Designing a minibinder against a Vibrio DUF927 domain-containing protein

The target is a DUF927 domain-containing protein from Vibrio.

Target sequence: MNQPKNSRKNAEAETETSKTTSVDNPFSTILKTGEAPKLGSKSQGTVLYEIAQNSEDNQLYFRIAGQSGGAGLHSKHWVPLNELFQLIESQGDNPWKSQVYKSLYPSGSANNQGFCASIVRDLGLAQKSKSSIYLHVLGDEYQKLKAELLALADKKTK

Starting binder: MLSEKEREEIAYIILKEIVKEIKKLKKKGLINKKEQEKLAMIAYDILDEDFGVDLYNFDFGDEE

Backbone model:
């Protein structure tokens, strides 16, 4: 009988679709927030980020939620977290530049790539290359931290 | 010959002026916002490659 709450949720959603005043934000469940130092030597302040579970597909997403210390614009686009993992893993053993993150965003400011790079470093999924301060390499604890991020979805069921 | 920090500083100075001029073109109505963004990214990509740096980490305000 573990179906009643899912059935109740579905029935409530169907009932609410008969009411035009309902607001449904699939990213309303914020599982993690963070504040990442900006990476540029001339940049000031931090990048704010959020990780949420999308209520429609139960997948994890992240976004650039804001920034401080500058006037740079950025996308508010929710990026699937698995797309980020796939992008990082596709680099293999090769160091990468922040420009690779361009593919995660549909369009917009060049700041998206740099702010994303700040977030990825703060999450520990990437780290500074020993050979160049401008290159990213896989974080030393990448698999552990990836697993911890994925486990955020399980915390909702607790 | 130049250190990574010296290359970064030179590339930053150049990019800053390019972004500033692209903004002037946008304000004059000679380019739109999409063209402004594209031209800026072209400049980022060229300078990053030629100087071996990563300028995308710098926060240049779009409305500077």
């Amino acid at each position: 009988m573990n179906q009643p709450k899912n059935s109740r949720k579905n029935a409530e959603a169907e009932t609410e679709t008969s009411k035009t005043t309902s607001v449904d934000n699939p990213f309303s469940t914020i599982l993690k927030t963070g504040e990442a130092p900006k990476l540029g030597s001339k940049s000031q302040g931090t990048v704010l980020y959020e990780i949420a579970q999308n209520s429609e597909d139960n997948q994890l997403y992240f976004r650039i939620a804001g920034q401080s210390g500058g006037a740079g614009l950025h996308s508010k686009h929710w990026v699937p977290l698995n797309e980020l993992f796939q992008l990082i893993e596709s680099q293999g053993d090769n160091p990468w530049k922040s420009q690779v993150y361009k593919s995660l965003y549909p369009s917009g400011s060049a700041n998206n790539q740099g702010f994303c790079a700040s977030i990825v470093r703060d999450l520990g999924l990437a780290q500074k290359s020993k050979s160049s301060i401008y290159l990213h390499v896989l974080g030393d604890e990448y698999q552990k931290l990836k697993a911890e991020l994925l486990a955020l979805a399980d915390k909702k069921t607790k | 010959m130049l250190s990574e920090k010296e290359r970064e500083e030179i590339a930053y100075i150049i990019l800053k002026e390019i972004v500033k001029e692209i903004k002037k073109l946008k304000k004059k109505g000679l380019i739109n916002k999409k063209e402004q963004e594209k031209l800026a990214m072209i400049a980022y990509d060229i300078l990053d490659e030629d100087f071996g740096v990563d300028l995308y980490n710098f926060d240049f305000g779009d409305e500077e």

Every structure and every effect on binding described here comes from computation, not from experiment.

1. When introduced into the starting binder, E37K/D48M/D59N is predicted to improve binding greatly. Binder Glu37 lay against target Gly108, Asp48 hydrogen-bonded to target Lys97, and Asp59 paired with target Lys38; their replacements only graze the target. The binder shifts, however, so that its Glu49 forms a salt bridge with target Lys97 and its Tyr56 settles onto target Leu39 and Gly40. This new seating may explain the gain. The design becomes the template, the best so far, on which further swaps are made.

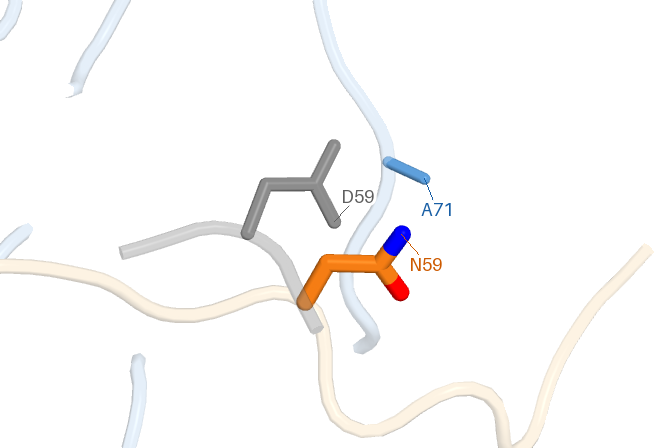
D59N near target Ala71, with the old binder laid onto the new pose, the old side chain in gray, the new one in orange and target residues in blue. Each close-up shows one of several predicted models, with close polar atoms joined by dashes; the discussion ignores those that don't recur across predictions.

2. With D62A/E63I in place, predicted binding is far weaker than for the template. In the binder's tail, Asp62 rested on target Leu73, and Glu63 hydrogen-bonded to the backbone of target Gly72 and Leu73. Nonpolar side chains cannot make such bonds, but the variant has no reliable pose in which to check this explanation.

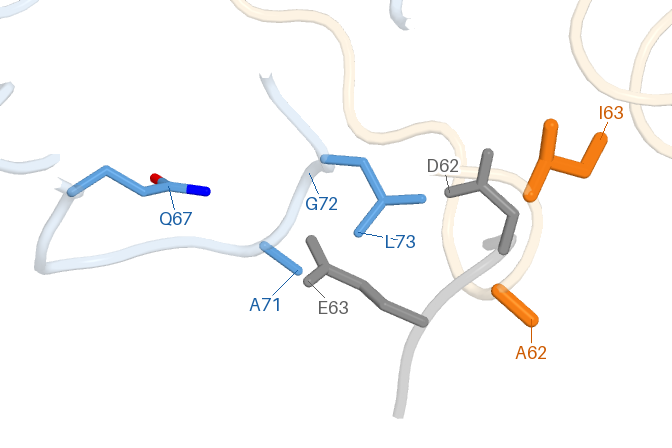
E63I and D62A laid onto the earlier pose, near target Gln67, Ala71, Gly72 and Leu73.

3. Once Y56F/N57E is introduced, the modelled interaction strengthens. Binder Phe56 gives up the tyrosine's hydrogen bonds to target Ile133 and His136 but stays against target Leu39 and Gly40. Binder Glu57 keeps the asparagine's contacts with target Ser43 and Phe115 and adds a salt bridge to target Lys38, which probably outweighs the loss. This is the new template.

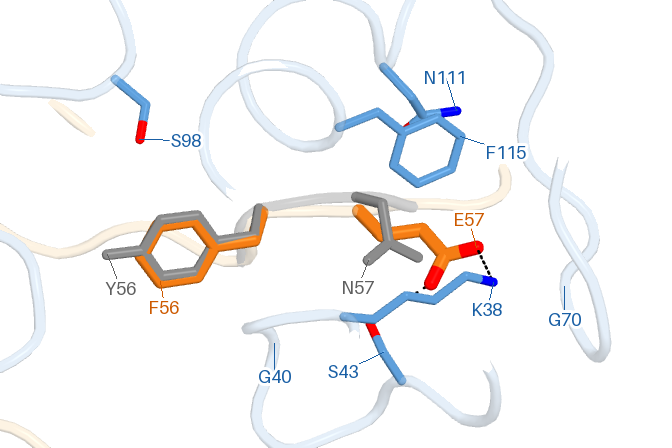
Y56F and N57E among target Lys38, Gly40, Ser43, Ser98 and Phe115.

4. Introduced into this binder, L55I/F58K/D62P is expected to impair binding severely. Binder Leu55 and Asp62 had little contact with the target, while Phe58 bonded through its backbone to target Asn111. Losing the ring or adding a rigid proline could reshape the loop, but the variant cannot be placed with confidence.

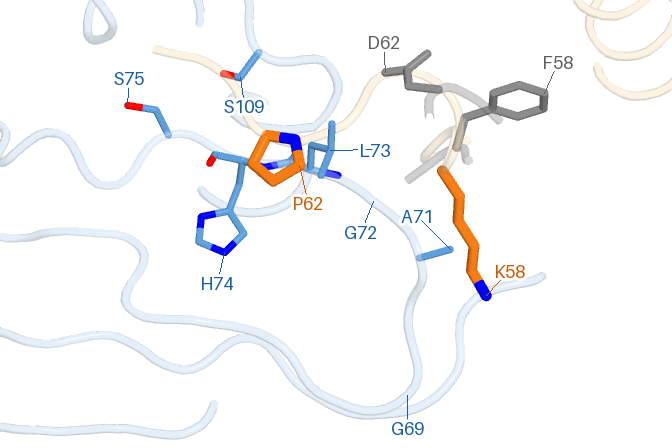
F58K and D62P laid onto the earlier pose, near target Ala71, Gly72, Leu73 and Ser109.

5. With Y12D/E57N in place, computed binding is weaker than for the template. Binder Asp12 lies against target Lys42, as the tyrosine did. Binder Asn57 still reaches target Ser43 and Phe115 but, being neutral, loses the salt bridge to target Lys38, which seems the likelier cost.

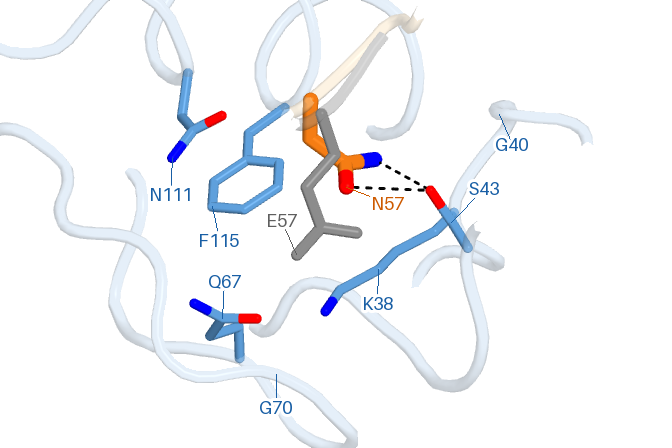
E57N with target Lys38, Ser43 and Phe115.

6. Once E4D/N59D is introduced, the predicted interaction strengthens. The shorter Asp4, in the binder's first helix, keeps its hold on target Tyr134 but loses target Ser132. Binder residue 59 only brushes target Ala71 before and after. The contacts do not explain the gain, and both swaps enter the template.

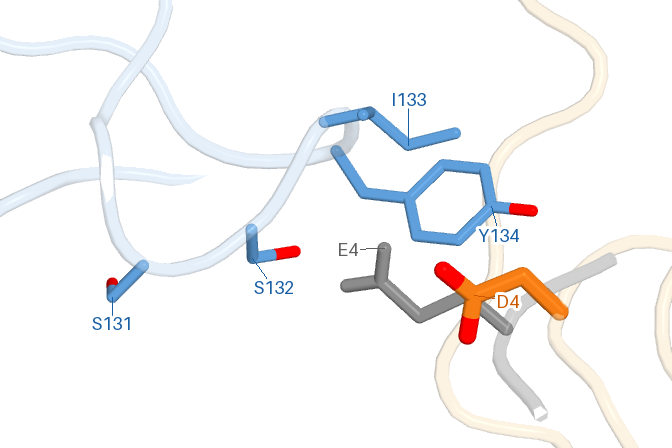
E4D beside target Ser131, Ser132, Ile133 and Tyr134.

7. When introduced into the template, Y44N/F56Q sharply impairs predicted binding. Binder Asn44 scarcely reaches target Ala110, where the tyrosine rested. Binder Gln56 hydrogen-bonds to the backbone of target Gly114 but leaves target Leu39 and Gly40, and the whole binder shifts. A flexible amide is probably a poor substitute for a flat ring on this surface.

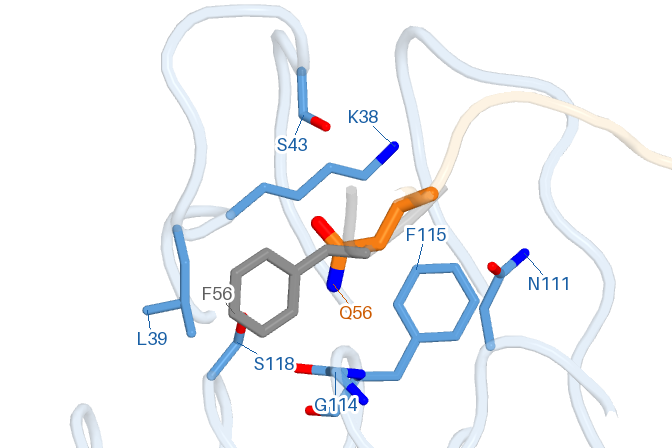
F56Q near target Lys38, Leu39, Gly114 and Phe115, with the old binder laid onto the new pose.

8. With E9Q/D45Y in place, binding is predicted to be weaker than for the template. Binder Gln9 reduces a salt bridge with target Lys42 to a hydrogen bond. Binder Tyr45 spreads over target Gln99, Lys102 and Gln113 but forfeits the aspartate's salt bridge to that lysine. Extra packing apparently does not repay the lost charge pairing.

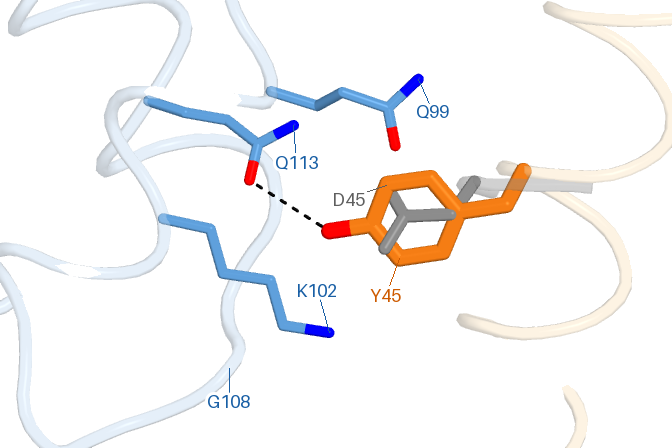
D45Y with target Gln99, Lys102, Gly108 and Gln113.

9. Once L55Y/E57R is introduced, the computed interaction weakens greatly. Binder residue 55 stays at the margin of the interface. Binder Arg57 loses the glutamate's contacts with target Lys38, Ser43 and Phe115, and the pose moves. Repulsion between the arginine and that lysine is a plausible cause.

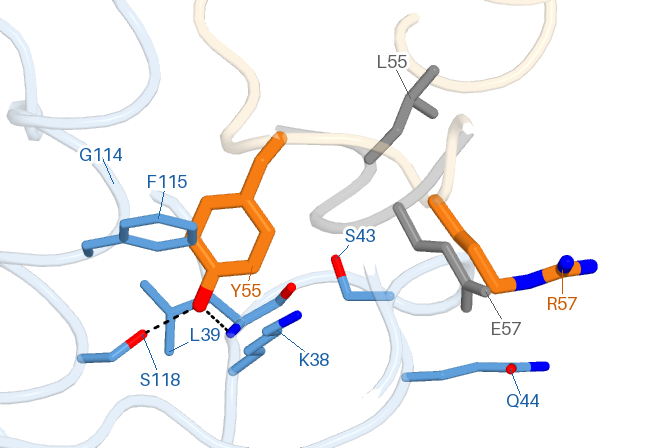
E57R and L55Y near target Lys38, Ser43 and Phe115, with the old binder laid onto the new pose.

10. Introduced into this binder, D4V/Y44K/F60W is predicted to impair binding heavily. Binder Val4 still touches target Tyr134, but the backbone hydrogen bond is gone. Binder Lys44 trades ring packing on target Ala110 for a bond to its backbone, while binder Trp60 rests on that alanine as the phenylalanine did. These modest changes do not clearly account for so large a drop.

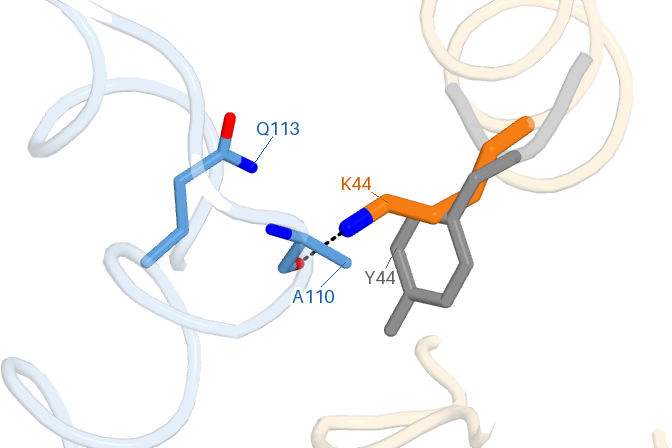
Y44K beside target Ala110 and Gln113.

11. With K5L/D54L/E57F in place, expected binding is much weaker than for the template, and no dependable pose emerges. Binder Lys5 hardly met the target, but Asp54 hydrogen-bonded to target Ser98, and Glu57 engaged target Lys38 and Ser43. Hydrophobic replacements presumably leave these polar partners unsatisfied.

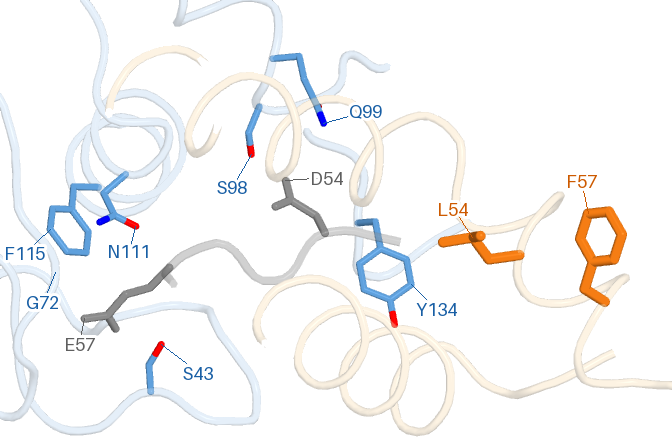
E57F and D54L laid onto the earlier pose, near target Ser43, Ser98, Phe115 and Tyr134.

12. Once V53A/F56L is introduced, the modelled interaction weakens markedly. Binder Ala53 only skims target Tyr134, against which the valine packed. Binder Leu56 loses the ring's contacts with target Leu39, Gly40, Gly114 and Tyr134. This suggests that position 56 needs aromatic shape as well as hydrophobicity, although either swap could contribute.

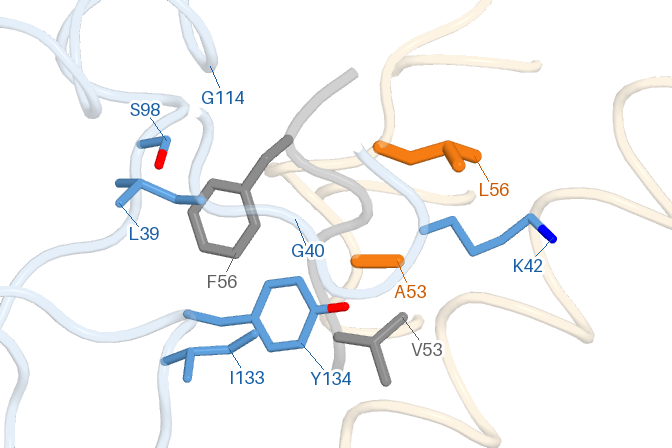
F56L and V53A with target Leu39, Gly40, Gly114 and Tyr134.

13. When introduced into the template, D4F/E9M impairs computed binding. Binder Phe4 lies on target Tyr134 without the earlier backbone hydrogen bond. Binder Met9 makes no lasting contact, whereas the glutamate paired with target Lys42. As in design 8, removing this charge accompanies a loss, so the salt bridge probably matters.

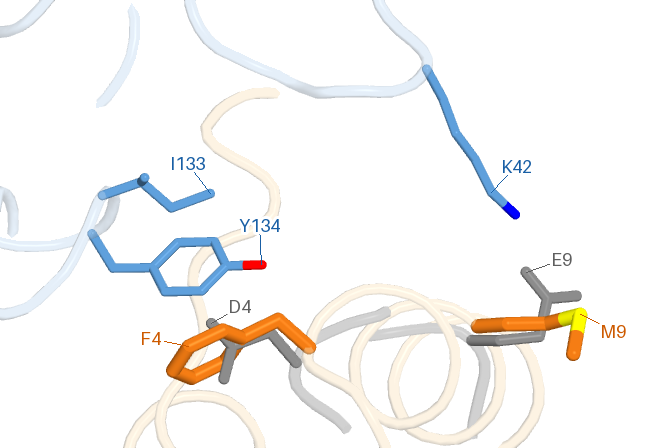
D4F and E9M with target Lys42, Ile133 and Tyr134.

14. With L55I/D59E in place, predicted binding is weaker than for the template. Both swaps are conservative, and both positions remain peripheral. Yet the binder shifts, its Asp4 and Asp45 losing hydrogen bonds to target Tyr134 and Gln113, respectively. The effect may be indirect, acting through the shape of the loop.

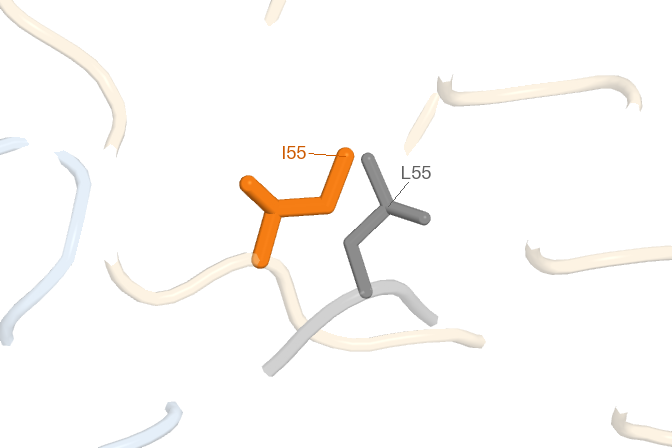
L55I, with no target residue near enough to be drawn.

15. Once D4W/F56S is introduced, the interaction is expected to weaken greatly, and the binder's placement becomes uncertain. A serine at binder position 56 is probably too small to cover target Leu39, Gly40 and Gly114 as the ring did. The bulky binder Trp4 may also disturb the contact with target Tyr134.

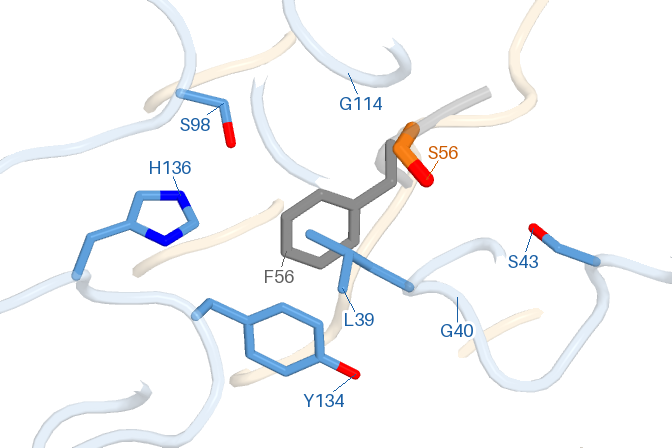
F56S among target Leu39, Gly40, Gly114, Tyr134 and His136.

16. Introduced into this binder, D54E/L55Y severely impairs modelled binding, leaving no trustworthy pose. Binder Glu54 keeps the charge, but its extra length may spoil the aspartate's hydrogen bond to target Ser98. Alternatively, the binder's loop may not tolerate Tyr55, which also appears in design 9.

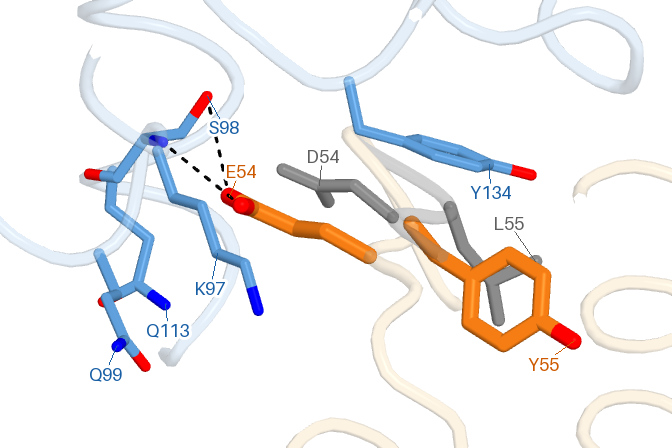
D54E and L55Y near target Lys97, Ser98, Gln99 and Tyr134.

17. With V53A/E57L in place, computed binding is far weaker than for the template. The variant cannot be positioned reliably, so only the old contacts offer clues. Binder Ala53 has less surface for target Tyr134, and the side chain of binder Leu57 can neither pair with target Lys38 nor hydrogen-bond to target Ser43.

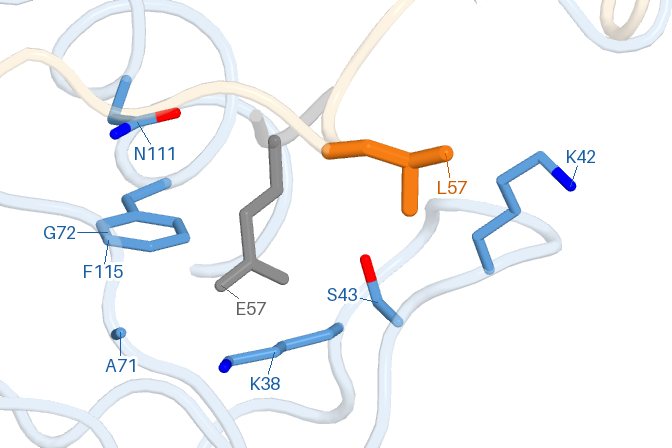
E57L laid onto the earlier pose, near target Lys38, Ser43 and Phe115.

18. Once F56Y/F58Y is introduced, the predicted interaction strengthens. Binder Tyr56 regains hydrogen bonds to target His136 and the backbone of target Ile133, now alongside binder Glu57. Binder Tyr58 keeps its backbone bond to target Asn111 and adds packing against target Ala110. Either swap may help, and the result hints that design 3 owed its gain to the glutamate. Both tyrosines join the template.

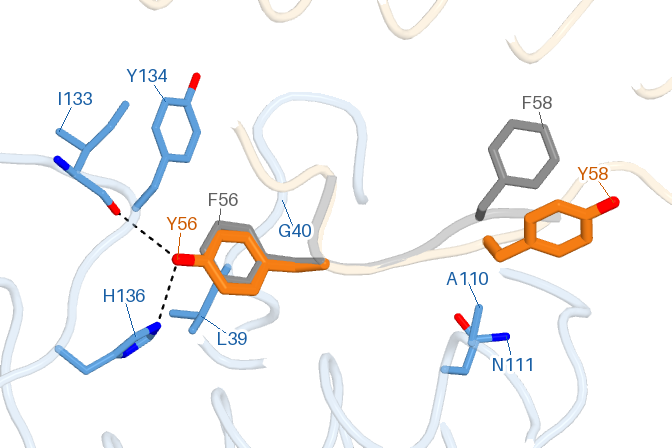
F56Y and F58Y with target Leu39, Gly40, Ala110, Asn111, Ile133 and His136.

19. When introduced into the template, K37Q/I46E is predicted to impair binding greatly. Binder Gln37 settles on target Gly108, which the lysine only grazed, and binder residue 46 has no stable target contact in either form. The pose shifts, taking binder Tyr56 from target Leu39 and Gly40 back to target Gln99 and Ala110, as in the starting design. Position 37 may influence the seating, or a charge at 46 may disturb the binder's own helix packing.

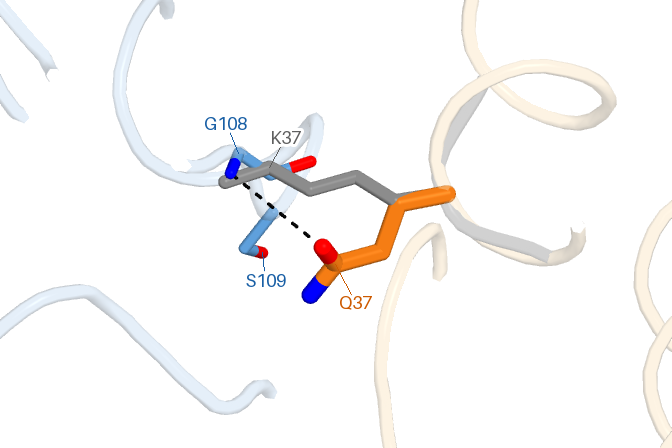
K37Q near target Gly108 and Ser109, with the old binder laid onto the new pose.

The best overall is design 18, which has a confidently modelled interface and is predicted to bind far better than the start. Its net swaps are E4D/E37K/D48M/N57E/F58Y.

Final binder: MLSDKEREEIAYIILKEIVKEIKKLKKKGLINKKEQKKLAMIAYDILMEDFGVDLYEYDFGDEE

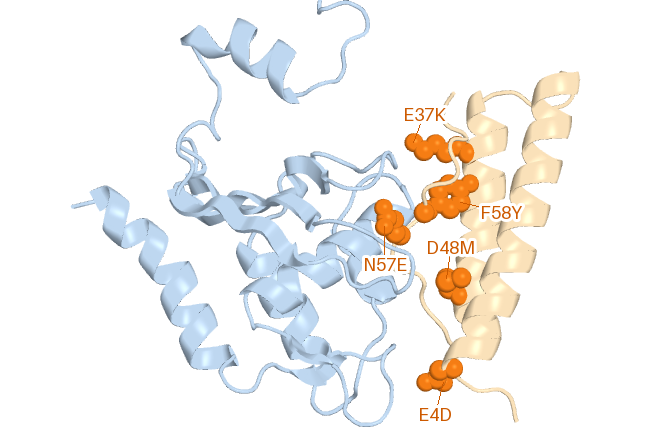
The whole final complex, with the target in pale blue, the binder in pale orange and side chains that differ from the start as orange spheres.

Because every design combines swaps, the preferences of single positions are inferences. The predictions favor an interface centered on the binder's loop. Position 56 wants an aromatic ring against target Leu39, Gly40 and Gly114, with tyrosine adding bonds to target Ile133 and His136. Position 57 wants glutamate, facing target Lys38 and Ser43. Around them, binder Val53 suits target Tyr134, binder Asp54 suits target Ser98, and binder Tyr58 suits target Ala110.

On the helices, the predictions favor acids opposite lysines: binder Glu9, Asp45 and Glu49 meet target Lys42, Lys102 and Lys97, respectively. They also favor keeping binder Asp4 by target Tyr134 and binder Tyr44 on target Ala110. They argue against a nonaromatic residue at binder position 56, a neutral or positive one at 57, and hydrophobic replacements for the interface acids. Binder positions 37, 46 and 55 also call for caution: they have little target contact, yet swaps that include them can move the whole binder in the models.